# A minibinder at the surface of sirohydrochlorin chelatase

Our target was a sirohydrochlorin chelatase from Propionibacteriales: MRLVSVAHGTRHATGNDVAARITAAAGERLGVPAVASYVELAEPLFADVMAAGSGAVVPLLLSTGYHVRHDLPRMVGAGLLGRPLGPDPLLAQAQAERLREVGAEPGRPVVLVAAGSSDPVADRDQRLAAQYLGEEWGAPVQVATLAGRGRRPVEVVTPDHAVSLYLLSPGFFADRARRESGCELVSEVLGDHRLVVELVVQRYRALTQARVSA

We began with this 70-residue minibinder: MSPAERVEDLHDEIEAEFLNDASRSAIKALWQRLRRAHNAGYLSKEEYREMAKLLLKSMARAIEREAEQR

A model of the two together, with the target as the first chain:
């Protein structure tokens, strides 16, 4: 069964390239055909991919926002629709590695910076992501958001903090987060981190193995 | 910041807000910024159409979300 990933899409190729790299790496590990697709703004469109054939669908999304609840079920057709990547303890491990890469020592106060949303469901997901990171990192983790609900990084981040960028790809929000964080230690985005790829593999296996067990 | 840099920044912000479930008030504020850039002559016809399309989709989705929450 082919792996179909789905991201929102962007007009900036560097953002779409991250989704393509994650998908290719996951497909290679699974030994299956794999295609990255996009809800909007980039080709191939998810709806067109699913119209041409079924597959196991893994959303490359860090929260259960409007797209997960509304758009993806309408477009999946006969395919199997998996859970979004986030929140998940594997993402917390990847975030901790990204923090160490920029010199943050475990236990240093951290602010998790997310894109945000006006959808209240995103608040729960962000709190759970911060909880997972706190368990991994060994300290409580505060949340700040770049848009939508919640407090902005300028309201939360102090020079004693490190910032975990809870974003999959580079782009406008990653750039804004770097500008608005009042500390020196700002992690890279998650990107195609090996644990992100591992999580996609796990989501795919959960879809295909659950069907066998049922 | 140059006018071209301001236009690119606005386009990126509209896209980011569209992707992250912008509220109706945020969308209205972005509409006003788009209109100001258009009236100032900073936008090509194509740039205006692209950004306006995203804002219209964003508004439709915001209305759907609000109706769902009722």
């Amino acid at each position: 069964m082919r792996l179909v990933s789905v991201a929102h899409g962007t007009r900036h190729a560097t953002g779409n390239d991250v989704a393509a790299r994650i998908t290719a790496a996951a497909g290679e590990r699974l030994g299956v055909p794999a295609v990255a697709s996009y809800v909007e703004l980039a080709e191939p469109l998810f709806a067109d991919v699913m119209a041409a054939g079924s597959g196991a669908v893994v959303p490359l999304l860090l929260s259960t926002g409007y797209h997960v609840r509304h758009d993806l079920p309408r477009m999946v057709g006969a395919g199997l629709l998996g859970r979004p990547l986030g929140p998940d303890p594997l993402l917390a491990q990847a975030q901790a590695e990204r923090l160490r890469e920029v010199g943050a020592e475990p236990g240093r106060p951290v602010v998790l910076v997310a894109a945000g949303s006006s959808d209240p469901v995103a608040d729960r997901d962000q709190r759970l992501a911060a909880q997972y990171l706190g368990e991994e990192w060994g300290a409580p983790v505060q949340v700040a958001t770049l848009a939508g609900r919640g407090r902005r990084p300028v309201e939360v981040v102090t020079p004693d903090h490190a910032v975990s960028l809870y974003l999959l790809s580079p782009g406008f929000f990653a750039d804004r987060a770097r500008r608005e964080s009042g500390c020196e230690l700002v992690s890279e985005v998650l990107g195609d981190h090996r644990l992100v790829v591992e999580l996609v593999v796990q989501r795919y296996r959960a879809l295909t193995q659950a069907r066998v067990s049922a | 910041m140059s006018p071209a840099e301001r236009v690119e920044d606005l386009h990126d912000e509209i896209e980011a807000e569209f992707l992250n479930d912008a509220s109706r008030s945020a969308i209205k504020a972005l509409w006003q910024r788009l209109r100001r850039a258009h009236n100032a002559g900073y936008l090509s016809k194509e740039e205006y159409r692209e950004m306006a399309k995203l804002l219209l989709k964003s508004m439709a989705r915001a209305i759907e979300r609000e109706a769902e929450q009722r």

The site combined target loops, around H8–H12, E40–L41 and A115–D119, with helices bearing Y66, F172 and F173. The binder's first helix ran from target R11 past the two phenylalanines. The loop after it met target S117 and S118, and the third helix lay against target Y66.

Every structure here is a model, and every effect on binding was predicted from such models, not measured. Each mutant was built on the running best and compared with it.

## The binder's loop and third helix

We start with D21Y and S23Y, both in the binder's loop. Predicted affinity fell sharply. D21 had hydrogen-bonded to target S117 and S118, while S23 only grazed S118. The mutant could not be placed reliably on the target. Two large rings may have crowded the loop, though we cannot say which mattered more.

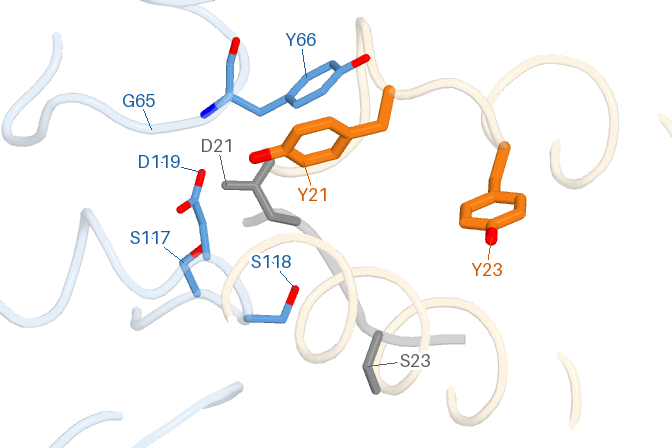
D21Y and S23Y near target Y66, S117 and S118, with the mutant overlaid on the earlier pose, old side chains gray, new ones orange and target residues blue. Throughout, dashed lines are the polar contacts of just the one model drawn; only those that persist from model to model count as bonds in the text.

With R65I, in the third helix, predicted affinity rose. The arginine had rested against target Y66 and hydrogen-bonded to S118. Isoleucine gave up that bond but nestled against both Y66 and D119, and binder Q69 now reached target P120. A compact, nonpolar side chain apparently suited this spot. This became the running best.

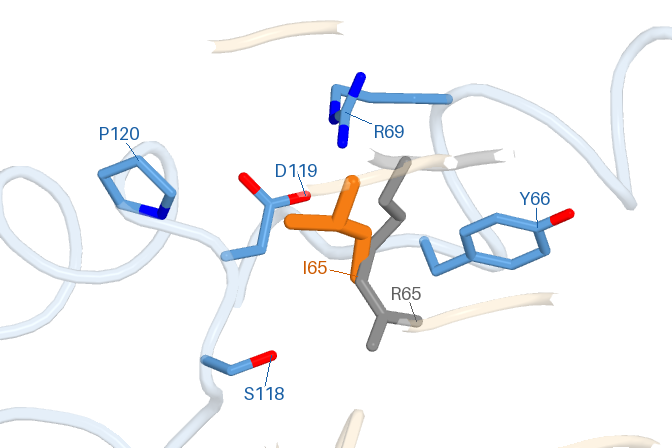
R65I beside target Y66, S118, D119 and P120.

Pairing F18N, in the first helix, with I65E lowered predicted affinity steeply, and no dependable pose emerged. F18 had lain against target E40, and I65 against Y66 and D119. A glutamate so close to D119 might be repelled, but neither swap was tested alone.

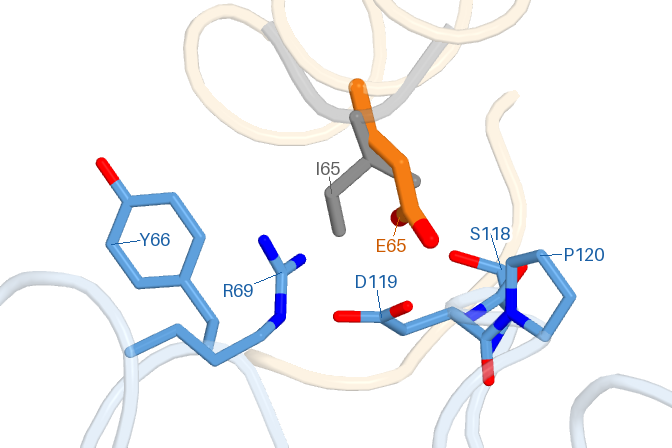
I65E, overlaid on the earlier pose, near target Y66 and D119.

## Along the first helix

F18S left predicted affinity about where it was. Serine lost the ring's contact with target E40, while binder R61 picked up a salt bridge to that residue. So the ring seemed dispensable, which casts more suspicion on I65E in the previous mutant. We kept F18.

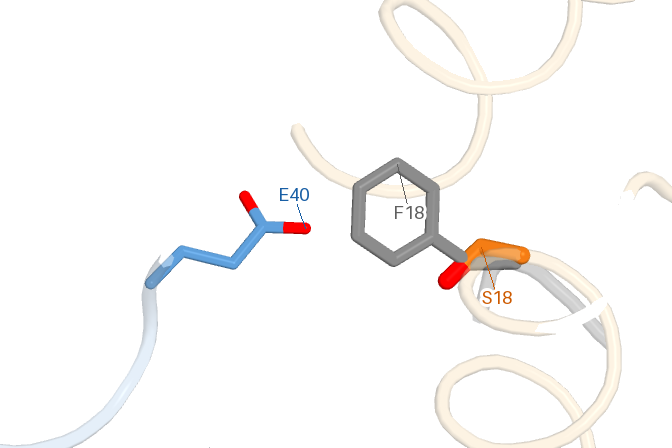
F18S next to target E40.

Next door, L19A raised predicted affinity. Leucine had touched target H8 and L41. Alanine let go of L41, stayed against H8 and added a hydrogen bond to it through the binder's backbone. Perhaps the smaller side chain let the helix settle closer. The swap joined the running best.

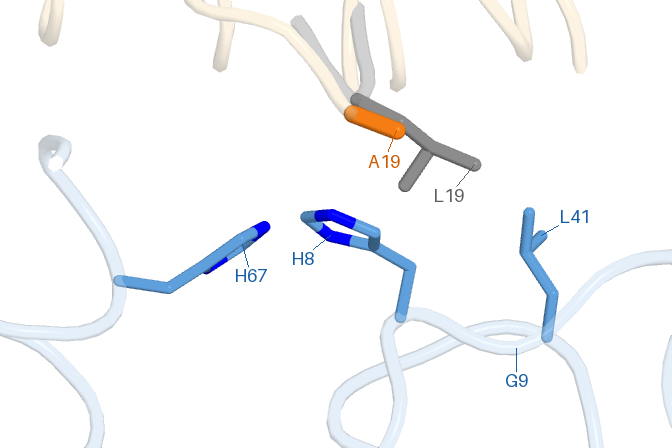
L19A with target H8, L41 and H67.

D9N made no real difference to predicted affinity. Aspartate and asparagine both just brushed target F172, so the charge seemed to matter little, and D9 stayed.

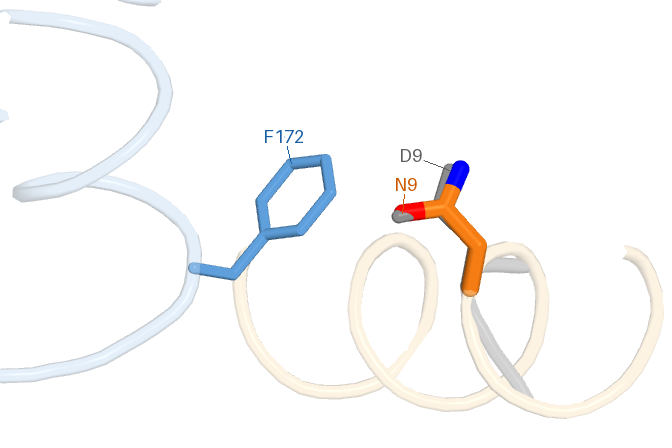
D9N near target F172.

For N20L, predicted affinity dropped a long way. Asparagine had sat against target A115 and F173. Leucine kept both, added G116 and A147, and made backbone hydrogen bonds to S117 and S118, although binder D21 stopped packing against S117. Notice that more contacts did not mean a better design. These contacts do not readily explain the fall, and N20 remained.

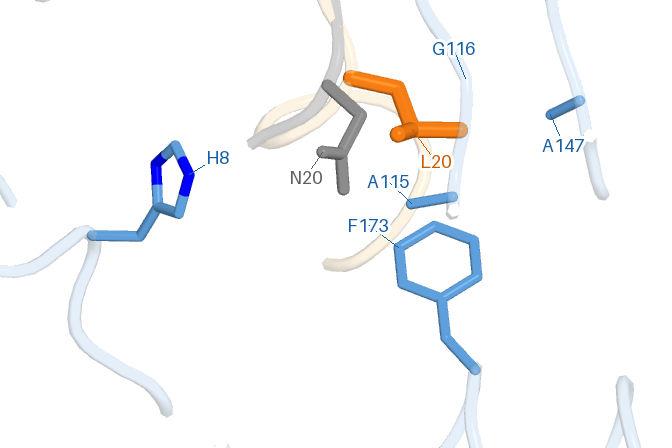
N20L among target A115, G116, A147 and F173.

Predicted affinity held steady with H11Q. Glutamine leaned on target R11 much as histidine had, suggesting that either polar side chain would serve. The running best was unchanged.

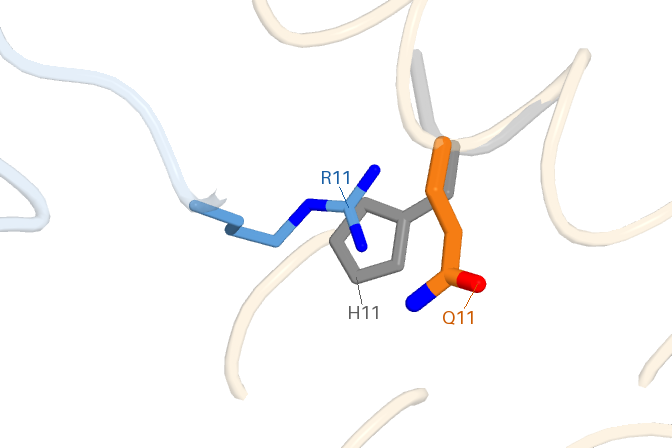
H11Q against target R11.

## Around the serine loop and the phenylalanines

A19E and D21V together sent predicted affinity far down. E19 still touched target H8, but its backbone hydrogen bond moved to H67. V21 kept its backbone bonds to target S118 and lost the aspartate's bonds to S117 and the Y66 backbone. Valine's side chain cannot hydrogen-bond, a plausible cause, though the added bulk and charge at 19 may have contributed.

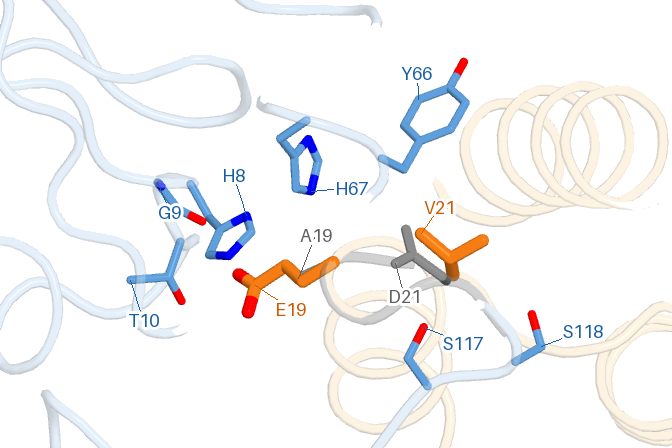
D21V and A19E with target H8, Y66, H67, S117 and S118.

A large fall in predicted affinity followed A16L with K57V. Leucine met target F172 and F173, as alanine had, while valine in the third helix gave up the salt bridge to target E40. Crowding at the rings, the lost charge pair, or both could have been responsible.

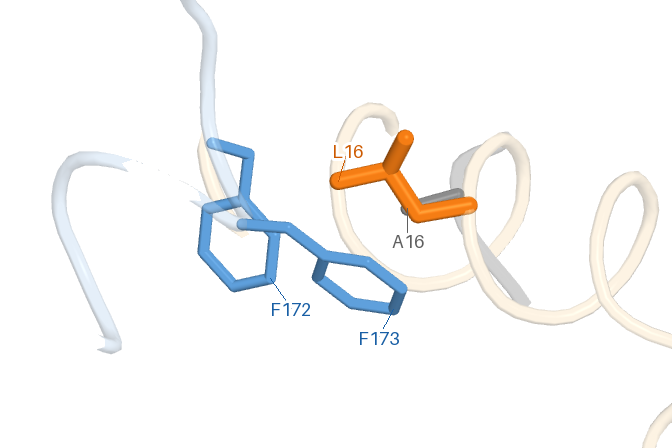
A16L facing target F172 and F173.

Combining D9N with F18I left predicted affinity essentially level. N9 again skimmed target F172. Isoleucine made only glancing contact with target E40 and H67, and binder R61 bridged to E40, as it had with F18S. Neither swap was kept.

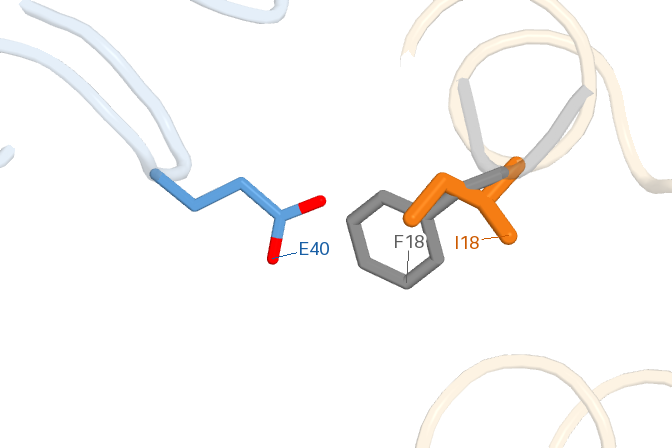
F18I beside target E40.

Then came D21G, and predicted affinity plunged. Glycine preserved the backbone bonds to target S118 but lost both packing and hydrogen bonds with Y66 and S117. This single swap showed that the aspartate itself mattered, even with the like-charged target D119 nearby. It probably anchored the loop, which glycine may also have made floppier.

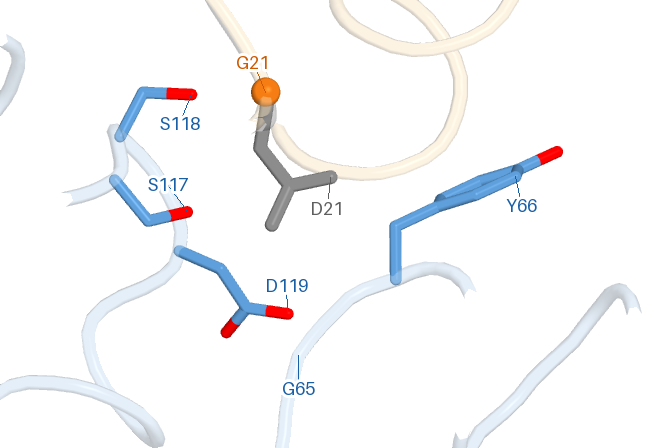
D21G near target Y66, S117, S118 and D119.

## The flanks of the site

R61Y, in the third helix, barely moved predicted affinity. Arginine had touched target Y66 and formed a salt bridge with D71. Tyrosine lay against Y66, H67 and D71 and hydrogen-bonded to D71. It looked like an even trade, and R61 stayed.

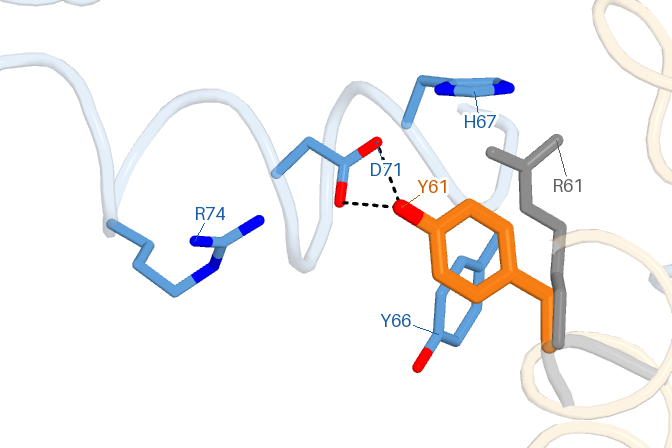
R61Y with target Y66, H67 and D71.

Predicted affinity climbed with E17Y and A26E. E17 had hardly reached the target, whereas tyrosine packed against target A147 and F173 and hydrogen-bonded to R176. In the second helix, A26 had made no lasting contact. Glutamate there touched target A147, hydrogen-bonded to the G148 backbone and paired with R152. Either or both could explain the gain, and both entered the running best.

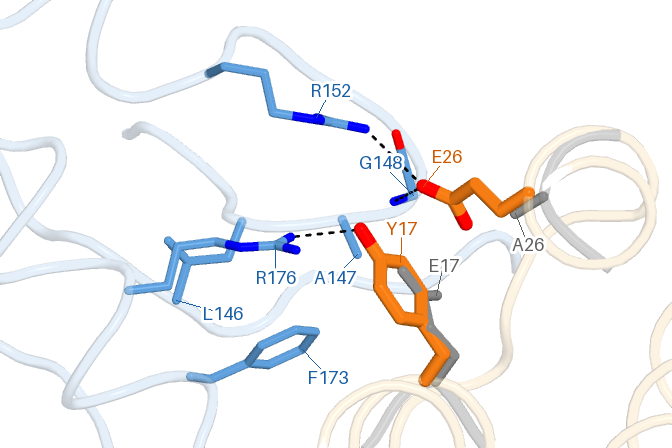
E17Y and A26E with target A147, G148, R152, F173 and R176.

E13Y with I65P cut predicted affinity heavily. Y13 kept the contact with target F172 but lost the salt bridge to R176. P65 no longer held target Y66 or D119, and binder E68 lost its bridge to target R69. Proline can distort a helix, but its share of the damage was not isolated.

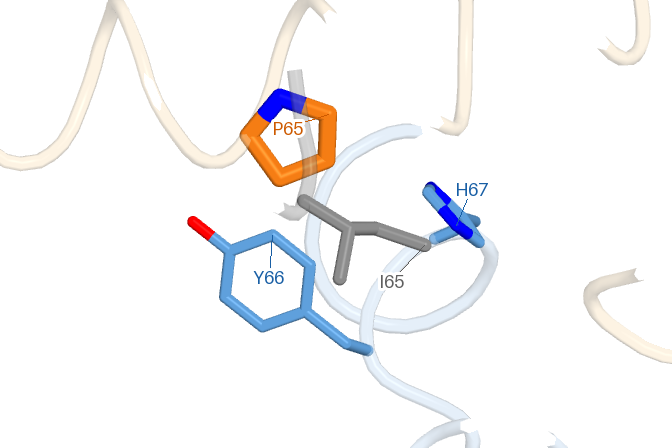
I65P near target Y66 and H67, with the old binder overlaid on the new pose.

Three swaps came together in D9L, F18H and E64K, and predicted affinity rose. Leucine packed against target F172, which aspartate had only brushed. Histidine replaced the phenylalanine's packing on target E40 with a hydrogen bond. Lysine stayed against target Y66 but lost the glutamate's hydrogen bond to it. The first two changes look chemically well matched, yet the credit belongs to the set, and all three were kept.

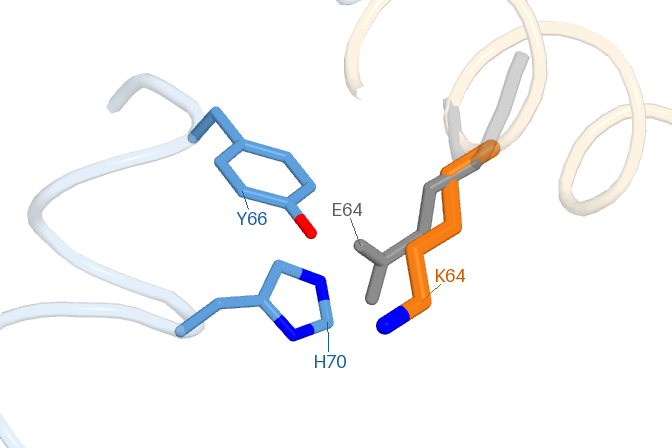
E64K beside target Y66 and H70.

## The whole interface

That mutant was the best overall, with a confidently modelled interface and predicted affinity far above the start. It carried D9L, E17Y, F18H, L19A, A26E, E64K and R65I.

Here is its sequence: MSPAERVELLHDEIEAYHANDASRSEIKALWQRLRRAHNAGYLSKEEYREMAKLLLKSMARAIKIEAEQR

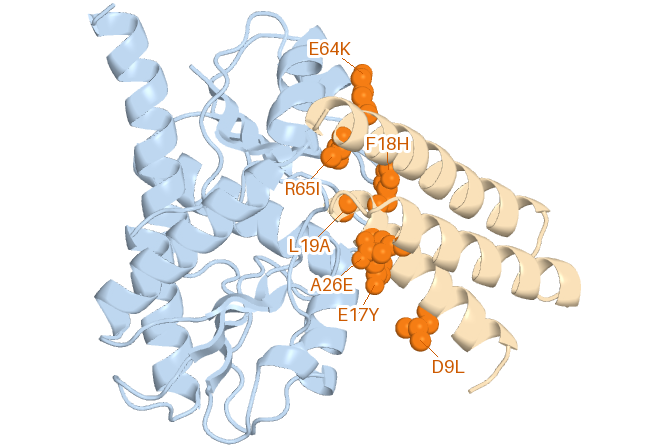
The final complex, with the target pale blue, the binder pale orange and side chains that differ from the start as orange spheres.

So what did this target want? The predictions most clearly favored aspartate at binder position 21, bonded into target Y66, S117 and S118, and asparagine over leucine at 20. They preferred a small alanine at 19 against target H8, and a nonpolar isoleucine at 65 against target Y66 and D119.

With the credit shared, they favored tyrosine at binder 17 beside target F173 and glutamate at 26 facing target R152, and likewise the trio of L9, H18 and K64. Binder positions 11, 18 and 61 looked tolerant. Binder E8, D12 and E15 paired with target R11 in both the starting and final models, but were never varied.

The predictions argued against stripping the side chain from binder position 21. Less certainly, since these swaps came in pairs, they discouraged bulk at 16, glutamate or proline at 65, and breaking the salt bridges from binder E13 to target R176 and from binder K57 to target E40.